Tuning an antibody against a DUF2188 domain-containing protein

The target, a DUF2188 domain-containing protein: MGKNQHVTPHKDGGWQVKGENNLRATVRTSTQAEAIERAREIARRQESELFIHGKNGRIRERDSYGNDPYPPKG

The starting antibody Fv: VH: EVQLVESGGGLVKPGGSLKLSCAASGFTVSNYDMSWVRQSPEKRLEWVATIRKIGGLTYYPDSVKGRFTISRDNAKNTLYLQMSSLRSDDTAIYYCTREIQMKDKFGYWGQGTILTVSS VL: DIVVTQSPKFMSTSAGDRVSITCKARQDVYKDLNWYQQKPGQSPKLLIYRASRRATGVPDRFTGSGSGTDFTLTISSVQSEDVADYFCQQTLFSKHTFGAGTKLELK

Predicted structure:
Amino acid sequence: MGKNQHVTPHKDGGWQVKGENNLRATVRTSTQAEAIERAREIARRQESELFIHGKNGRIRERDSYGNDPYPPKG
Amino acid sequence: EVQLVESGGGLVKPGGSLKLSCAASGFTVSNYDMSWVRQSPEKRLEWVATIRKIGGLTYYPDSVKGRFTISRDNAKNTLYLQMSSLRSDDTAIYYCTREIQMKDKFGYWGQGTILTVSS
Amino acid sequence: DIVVTQSPKFMSTSAGDRVSITCKARQDVYKDLNWYQQKPGQSPKLLIYRASRRATGVPDRFTGSGSGTDFTLTISSVQSEDVADYFCQQTLFSKHTFGAGTKLELK
Repeated sequence: MGKNQHVTPHKDGGWQVKGENNLRATVRTSTQAEAIERAREIARRQESELFIHGKNGRIRERDSYGNDPYPPKG
Repeated sequence: EVQLVESGGGLVKPGGSLKLSCAASGFTVSNYDMSWVRQSPEKRLEWVATIRKIGGLTYYPDSVKGRFTISRDNAKNTLYLQMSSLRSDDTAIYYCTREIQMKDKFGYWGQGTILTVSS
Repeated sequence: DIVVTQSPKFMSTSAGDRVSITCKARQDVYKDLNWYQQKPGQSPKLLIYRASRRATGVPDRFTGSGSGTDFTLTISSVQSEDVADYFCQQTLFSKHTFGAGTKLELK
């Protein structure tokens, strides 16, 4: 089981992908879409969760690729 | 019960435009990543568009990028594919699909709608 | 783009035989590979997702195996209703790609 991945705004503009509790971003991107795709790939390989944050830093979406029984409602 | 029903296919001349619809029931389309996949007369399957549940983010292969637009209308629970600058090699059956999530044990595909691009 | 090469293209076999169809991705797609069955006049039907997980209603004779780049769909005892086209699909990347398909027929 790998680290959960967070897609967050970067302080200097753009977006970043960061493993949970890591000090440094794994990937920095210009768009949220690109960051989400990179984070989704990482989270799927690690069977972990993906957290997508809004510009205010609050979590807006959560996707699970592990054994977490947290599917979206139908 | 989950259902996906495509419509809007037909005969179009090269350079033309057409909009496909996929009516969904038994689930809310905005809670899932949704896709269009086409199948050529030679039976080859090709993914052509995805709209992600988050932010309505959209993705396309190079073969259709700039010509096709996927969208959804959450009030109508309906997915769309707007196609323009159509070519003969866009001739295919177009399927609407719901992307499988980790908990899903069933893949959902519509029955397809036929687009023919011919002069 | 992630090229996915499927083989064989065509397979003729006898009822009760064990058959295997392979799918090779040009780069590592982890376990994110699906298998589909398509009978004439029908849309594709999901058989296996995440390389090895059987979809609901799929008989036990269908099994998927592999990870990374090499994947196999095995039918342990082919039945007459298994005559169909079979396709694999990688889904690790958002630009999903399908194999070219395998046509299974009975002798």

Antibody residues carry a VH or VL label and are numbered sequentially along each chain, not by an antibody scheme. Unlabelled residues belong to the target.

The site spans a helix and nearby strands and loops. The helix presents charged E37, E41, R40, R44 and R45, with E47 just beyond. Nonpolar A33 and I36 also lie on the helix, while the strands carry L50, I52, E61 and D63. Initially, VL mainly meets the stretch from E41 to E47, and VH reaches from helix to strands. All structures and binding effects here are computed, not measured.

1. What happens with VL D28S/Y30M? In CDR-L1, VL D28 forms a salt bridge and a backbone hydrogen bond with R45. VL Y30 lies against R44, R45 and E47, hydrogen-bonding to the last. Prediction: the modelled interface deteriorates sharply, and the starting design remains the current lead. No reliable pose emerges. Losing the acid beside R45 is a plausible cause.

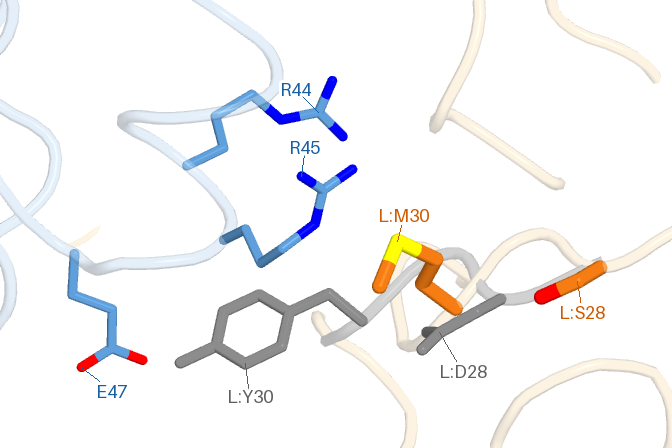
VL D28S/Y30M near R44, R45 and E47, with old side chains gray, new ones orange and target residues blue. Here and below, any dashes link polar atoms that lie close in one sampled model; the text goes by what most predictions agree on, which may be fewer bonds.

2. How does VH Y32G/I54P fare? VH Y32 in CDR-H1 grazes P72, while VH I54 in CDR-H2 rests on I52 and E61. Prediction: the interface deteriorates. The antibody cannot be placed with confidence. Glycine loosens a backbone and proline restricts it, so either swap could reshape its loop.

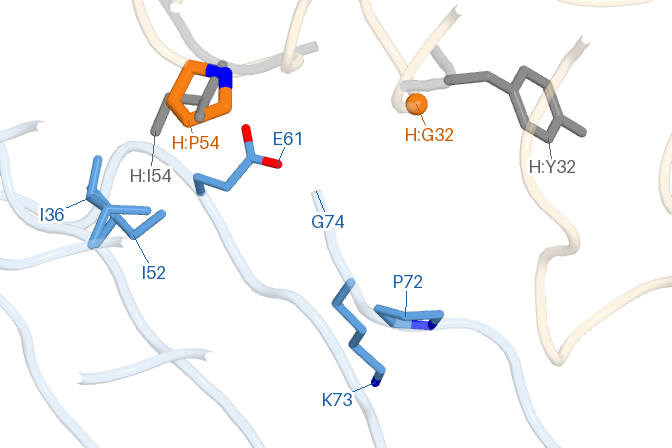
VH Y32G/I54P with I36, I52, E61 and P72.

3. What about VH Y59R with VL Y30G? VH Y59 in CDR-H2 touches and hydrogen-bonds to E37, and VL Y30 covers R44, R45 and E47. Prediction: the modelled interface improves, making this the current lead. VH R59 forms a salt bridge with E37, while VL G30 only brushes R45. VH E99 gains a salt bridge to R44, and VL K31 loses its own to E47. Better charge pairing may outweigh the lost ring contacts.

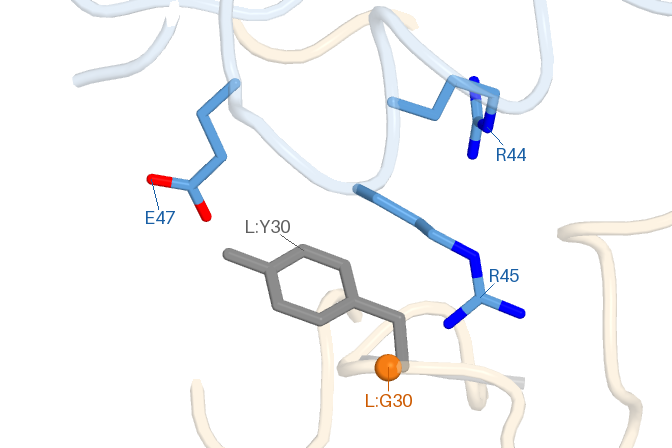
VL Y30G beside R44, R45 and E47.

4. What does VL L92I/F93K do? Both CDR-L3 residues lean on E41, and VL L92 also reaches R45. Prediction: this pair makes the interface deteriorate. The pose shifts, VL I92 hardly reaches E41, and VH E99 loses its bridge to R44. VL K93 touches E41 without forming a salt bridge, so packing seems to be lost with little in return.

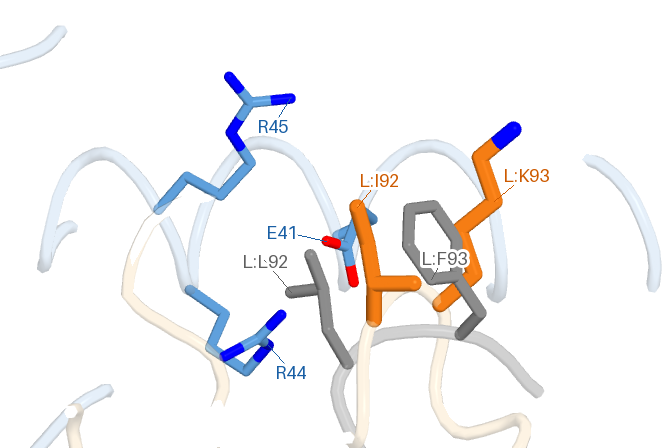
VL L92I/F93K with E41, R44 and R45.

5. What follows from VH K103G with VL D28L? VH K103 in CDR-H3 has no lasting target contact, whereas VL D28 pairs with R45. Prediction: a large deterioration, with no dependable pose. Leucine cannot replace the charge facing R45, though glycine might also unsettle CDR-H3.

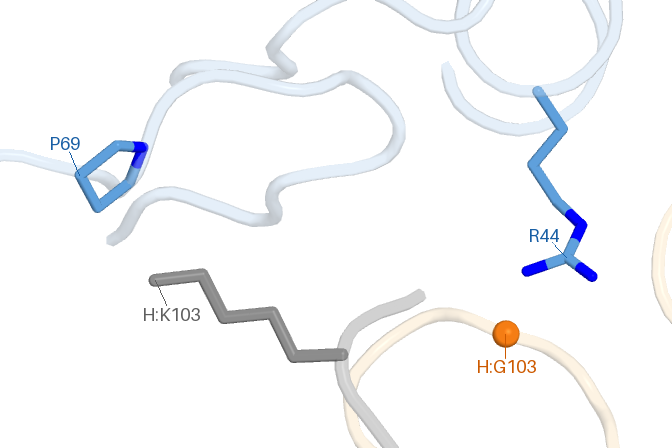
VH K103G laid onto the earlier design's pose, with R44 and P69.

6. How about VH L57F with VL R50V/L92S? VH L57 in CDR-H2 touches A33 and I36, VL R50 in CDR-L2 bridges to E47, and VL L92 meets E41 and R45. Prediction: the interface deteriorates severely. There is no trustworthy pose to inspect, but removing a charge pair and nonpolar bulk together may undermine the VL side.

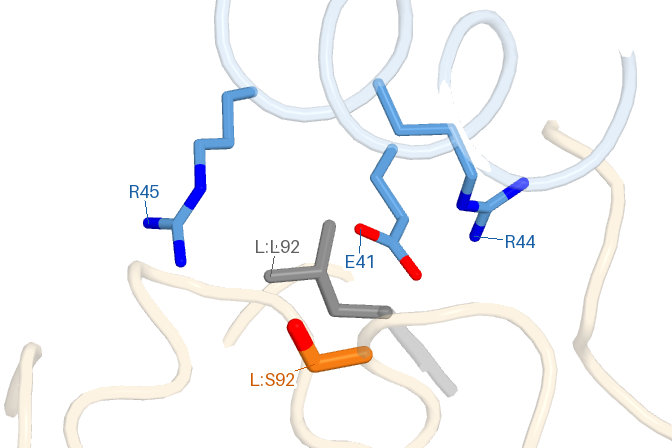
VL L92S laid onto the earlier design's pose, with E41, R44 and R45.

7. What comes of VH G55F/M102I? VH G55 in CDR-H2 makes no consistent contact, and VH M102 in CDR-H3 rests on Y65. Prediction: the interface improves, and both swaps enter the current lead. VH F55 lies against Q32, I36, I52 and E61, while VH I102 keeps Y65 and adds E47. Covering nonpolar surface between helix and strand probably helps, although either swap could contribute.

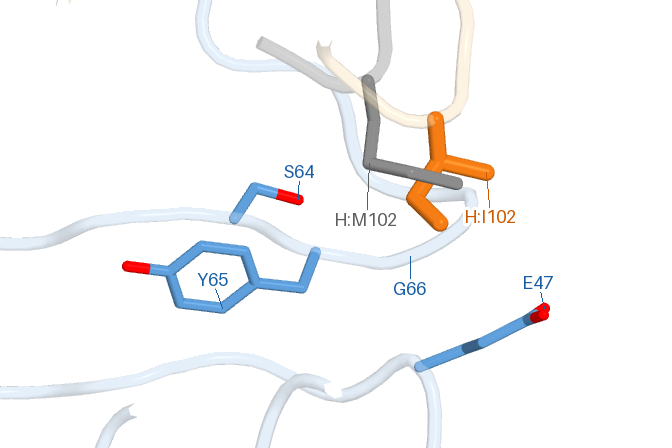
VH M102I among E47, S64, Y65 and G66.

8. Where does VH R52A/E99D with VL D28Y take the design? VH R52 in CDR-H2 pairs with E37 and lies against the like-charged R40. VH E99 in CDR-H3 bridges to R40 and R44, and VL D28 to R45. Prediction: the modelled interface deteriorates greatly. No convincing pose remains, perhaps because several charge pairs along the helix are disturbed at once.

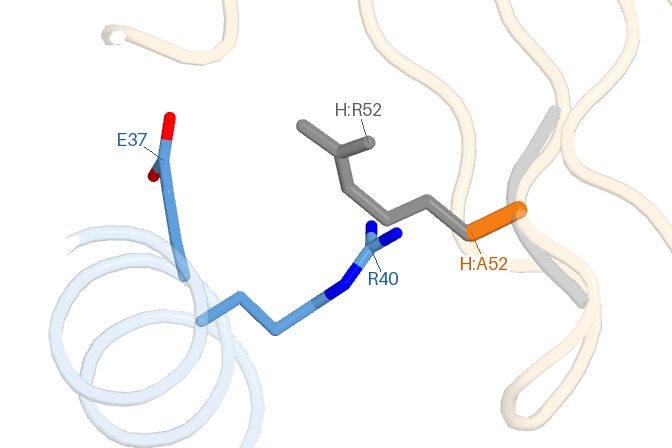
VH R52A beside E37 and R40.

9. What if VH E99Q accompanies VL T91E? VH E99 pairs with R40 and R44, which VL T91 in CDR-L3 only skims. Prediction: a steep deterioration leaves the pose uncertain. The swaps move an acid from one chain to the other while preserving net charge, which suggests that placement and fit matter here.

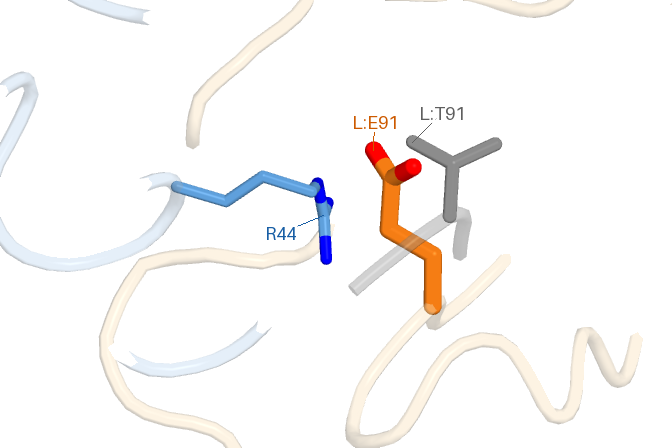
VL T91E next to R44.

10. How does VH L57Y with VL F93M compare? VH L57 contacts A33 and I36, and VL F93 contacts E41. Prediction: the interface deteriorates sharply. VH Y57 adds a hydrogen bond to Q32 and VL M93 adds contact with R38, while losses elsewhere include the backbone hydrogen bond from VL D28 to R45. These changes do not readily explain so large a drop.

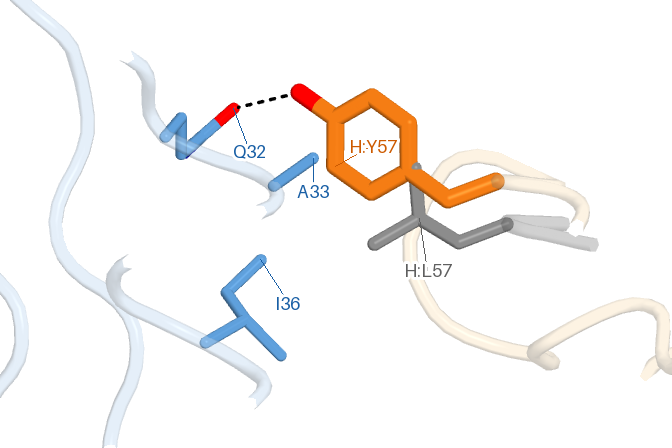
VH L57Y with Q32, A33 and I36.

11. What is the effect of VH L57F/Q101K? VH L57 sits on A33 and I36, while VH Q101 in CDR-H3 has no regular partner. Prediction: the modelled interface improves, and this becomes the current lead. VH F57 keeps the same neighbours. VH K101 forms a salt bridge with D63 and a hydrogen bond to the S64 backbone, making lysine the likelier contributor, though it is not tested alone.

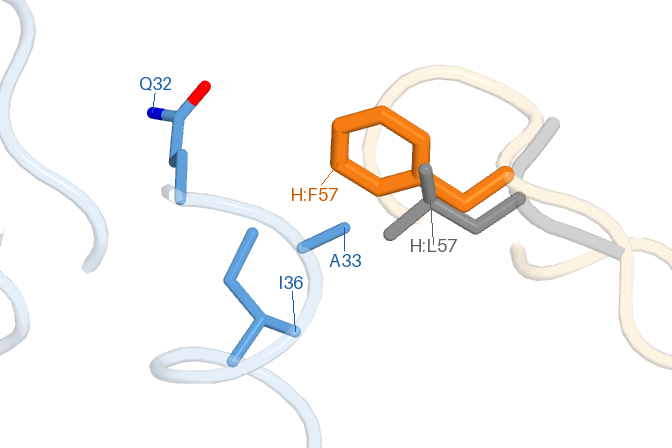
VH L57F with Q32, A33 and I36.

12. What do the prolines of VH D33P/K101P bring? VH D33 in CDR-H1 pairs with R40 but sits near the like-charged D63. VH K101 holds D63 and S64. Prediction: the interface deteriorates. Neither proline keeps a steady target contact, and VH R52 trades E37 for E61 and D63. The lost charge pairs, or stiffer loops, could be responsible.

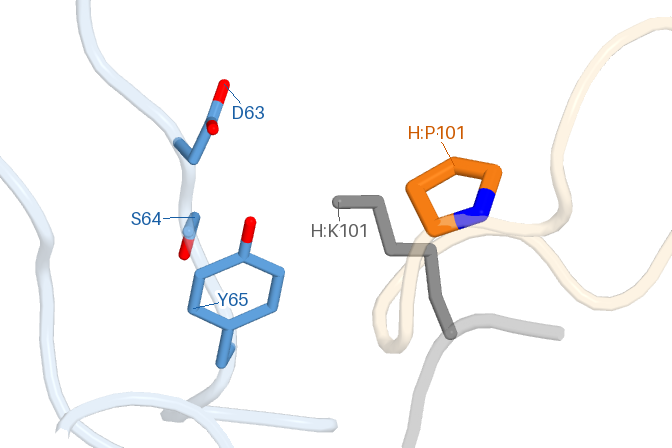
VH K101P near D63, S64 and Y65.

13. What happens with VH F55W/F57Y and VL L92F? VH F55 contacts Q32, I36, I52, R60 and E61, VH F57 meets A33 and I36, and VL L92 rests on E41 and R45. Prediction: the result is a deterioration. VH W55 hydrogen-bonds to E61 but leaves I36, I52 and R60. VH Y57 hydrogen-bonds to Q32, and VL F92 keeps its predecessor's contacts. The new polar bonds apparently do not repay the lost nonpolar packing.

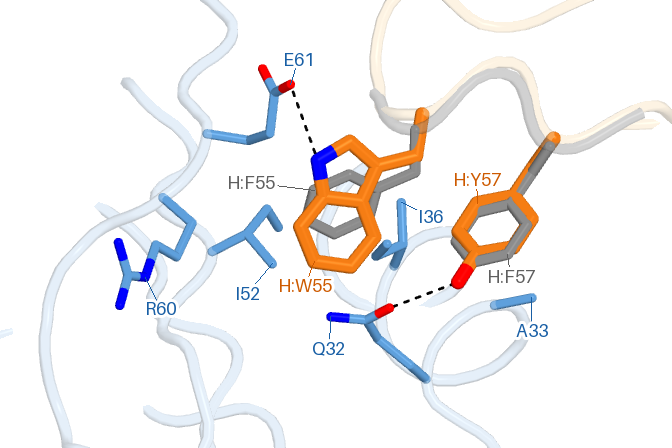
VH F55W/F57Y with Q32, A33, I36, I52, R60 and E61.

14. How about VH R52K/K103H? VH R52 bridges to E37 and lies against R40, while VH K103 now brushes N67 and D68. Prediction: the modelled interface deteriorates badly. The pose shifts, VH K52 has no stable partner, VH H103 merely grazes R44, and VH D33 loses its bridge to R40. Positive charge alone seems insufficient at VH 52.

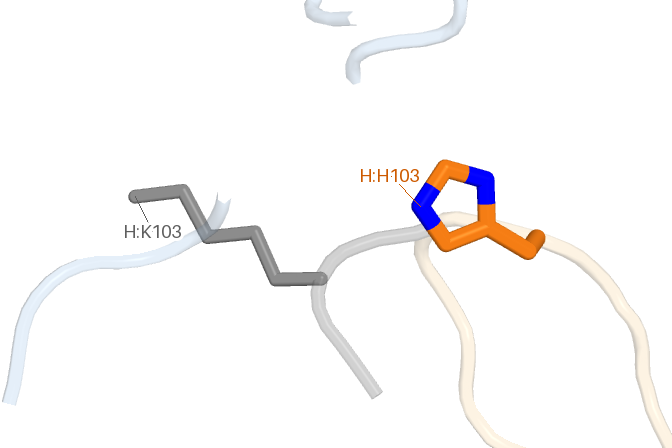
VH K103H with the old binder laid onto the new pose and no target residue close enough to draw.

15. What does VH R52W/F57L/I102L do? VH R52 meets E37 and R40, VH F57 covers A33 and I36, and VH I102 now touches E47 and G66. Prediction: the interface improves, and the current lead takes all three swaps. VH W52 lies across I36, E37 and R40, VH L102 adds N67, and the restored VH L57 only skims I36. VH K53 also gains a salt bridge to E61. Tryptophan may supply broad packing without arginine's repulsion from R40.

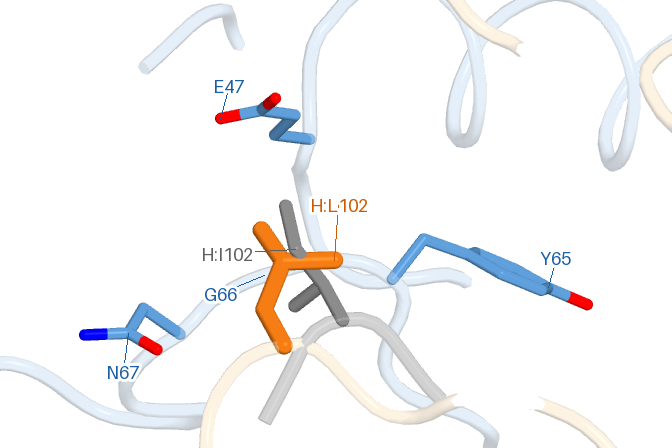
VH I102L among E47, Y65, G66 and N67.

16. What about VH E99Y with VL D28E? VH E99 now sits near the like-charged D63 without its earlier salt bridges, while VL D28 still holds R45. Prediction: together, these swaps make the interface deteriorate. VH Y99 hydrogen-bonds to R44 and contacts Y65, but VL E28 scarcely reaches R45. That pairing may depend on aspartate's shorter length as well as its charge.

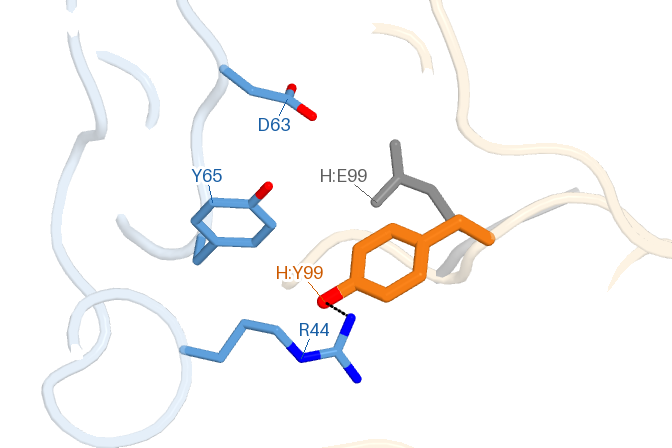
VH E99Y with R44, D63 and Y65.

17. How does VH I54P with VL R50T turn out? VH I54 nestles among I36, L50, I52, E61 and D63. VL R50 pairs with E47 and hydrogen-bonds to the R44 backbone. Prediction: a severe deterioration, with no reliable placement. Proline may distort CDR-H2, and threonine lacks both the reach and the charge of arginine.

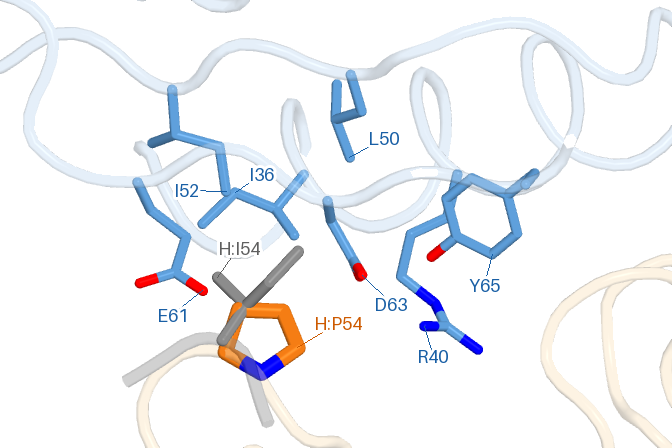
VH I54P with I36, L50, I52, E61 and D63.

18. What results from VH W52D with VL T91S? VH W52 covers I36, E37 and R40, and VL T91 now hydrogen-bonds to R44 through backbone and side chain. Prediction: the modelled interface deteriorates steeply, and the pose is unresolved. Aspartate removes the ring and puts an acid near E37, probably a greater disruption than serine, which keeps a hydroxyl.

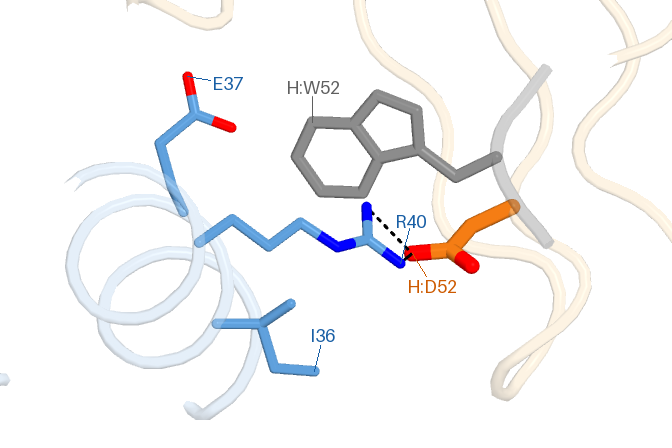
VH W52D beside I36, E37 and R40.

The best overall is design 15: VH: EVQLVESGGGLVKPGGSLKLSCAASGFTVSNYDMSWVRQSPEKRLEWVATIWKIFGLTRYPDSVKGRFTISRDNAKNTLYLQMSSLRSDDTAIYYCTREIKLKDKFGYWGQGTILTVSS VL: DIVVTQSPKFMSTSAGDRVSITCKARQDVGKDLNWYQQKPGQSPKLLIYRASRRATGVPDRFTGSGSGTDFTLTISSVQSEDVADYFCQQTLFSKHTFGAGTKLELK

It carries VH R52W/G55F/Y59R/Q101K/M102L and VL Y30G. Its interface is confidently modelled and greatly improved over the start in these predictions.

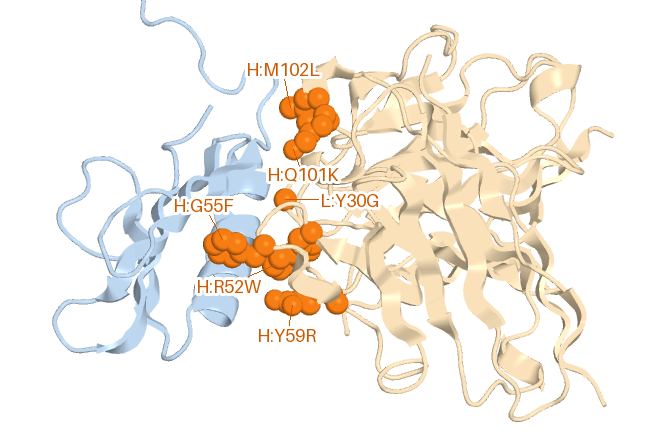
The whole final complex, with the target pale blue, the binder pale orange and side chains that differ from the start as orange spheres.

So what does this target want? Every design combines swaps, so preferences at single positions are inferences. The predictions favor a nonpolar CDR-H2 surface over I36, L50 and I52, built from tryptophan at VH 52, isoleucine at VH 54 and phenylalanine at VH 55. They also favor an aliphatic side chain at VH 102 near E47, and VL L92 and VL F93 against E41.

Around that packing, they favor well-placed opposite charges. Aspartates at VH 33, VL 32 and VL 28 meet R40, R44 and R45, respectively. On the basic side, VH R59 meets E37, VH K53 meets E61, VH K101 meets D63, and VL R50 and VL R53 meet E47. The hydroxyls of VL T91 and VL S94 add hydrogen bonds to R44 and E37.

The predictions argue against replacing VL D28, even with glutamate, or removing the arginine at VL 50. Designs also lose ground with alanine, lysine or aspartate at VH 52, tyrosine at VH 57, or prolines at the VH contact positions tried. Above all, they discourage trading established packing or a salt bridge for an extra hydrogen bond.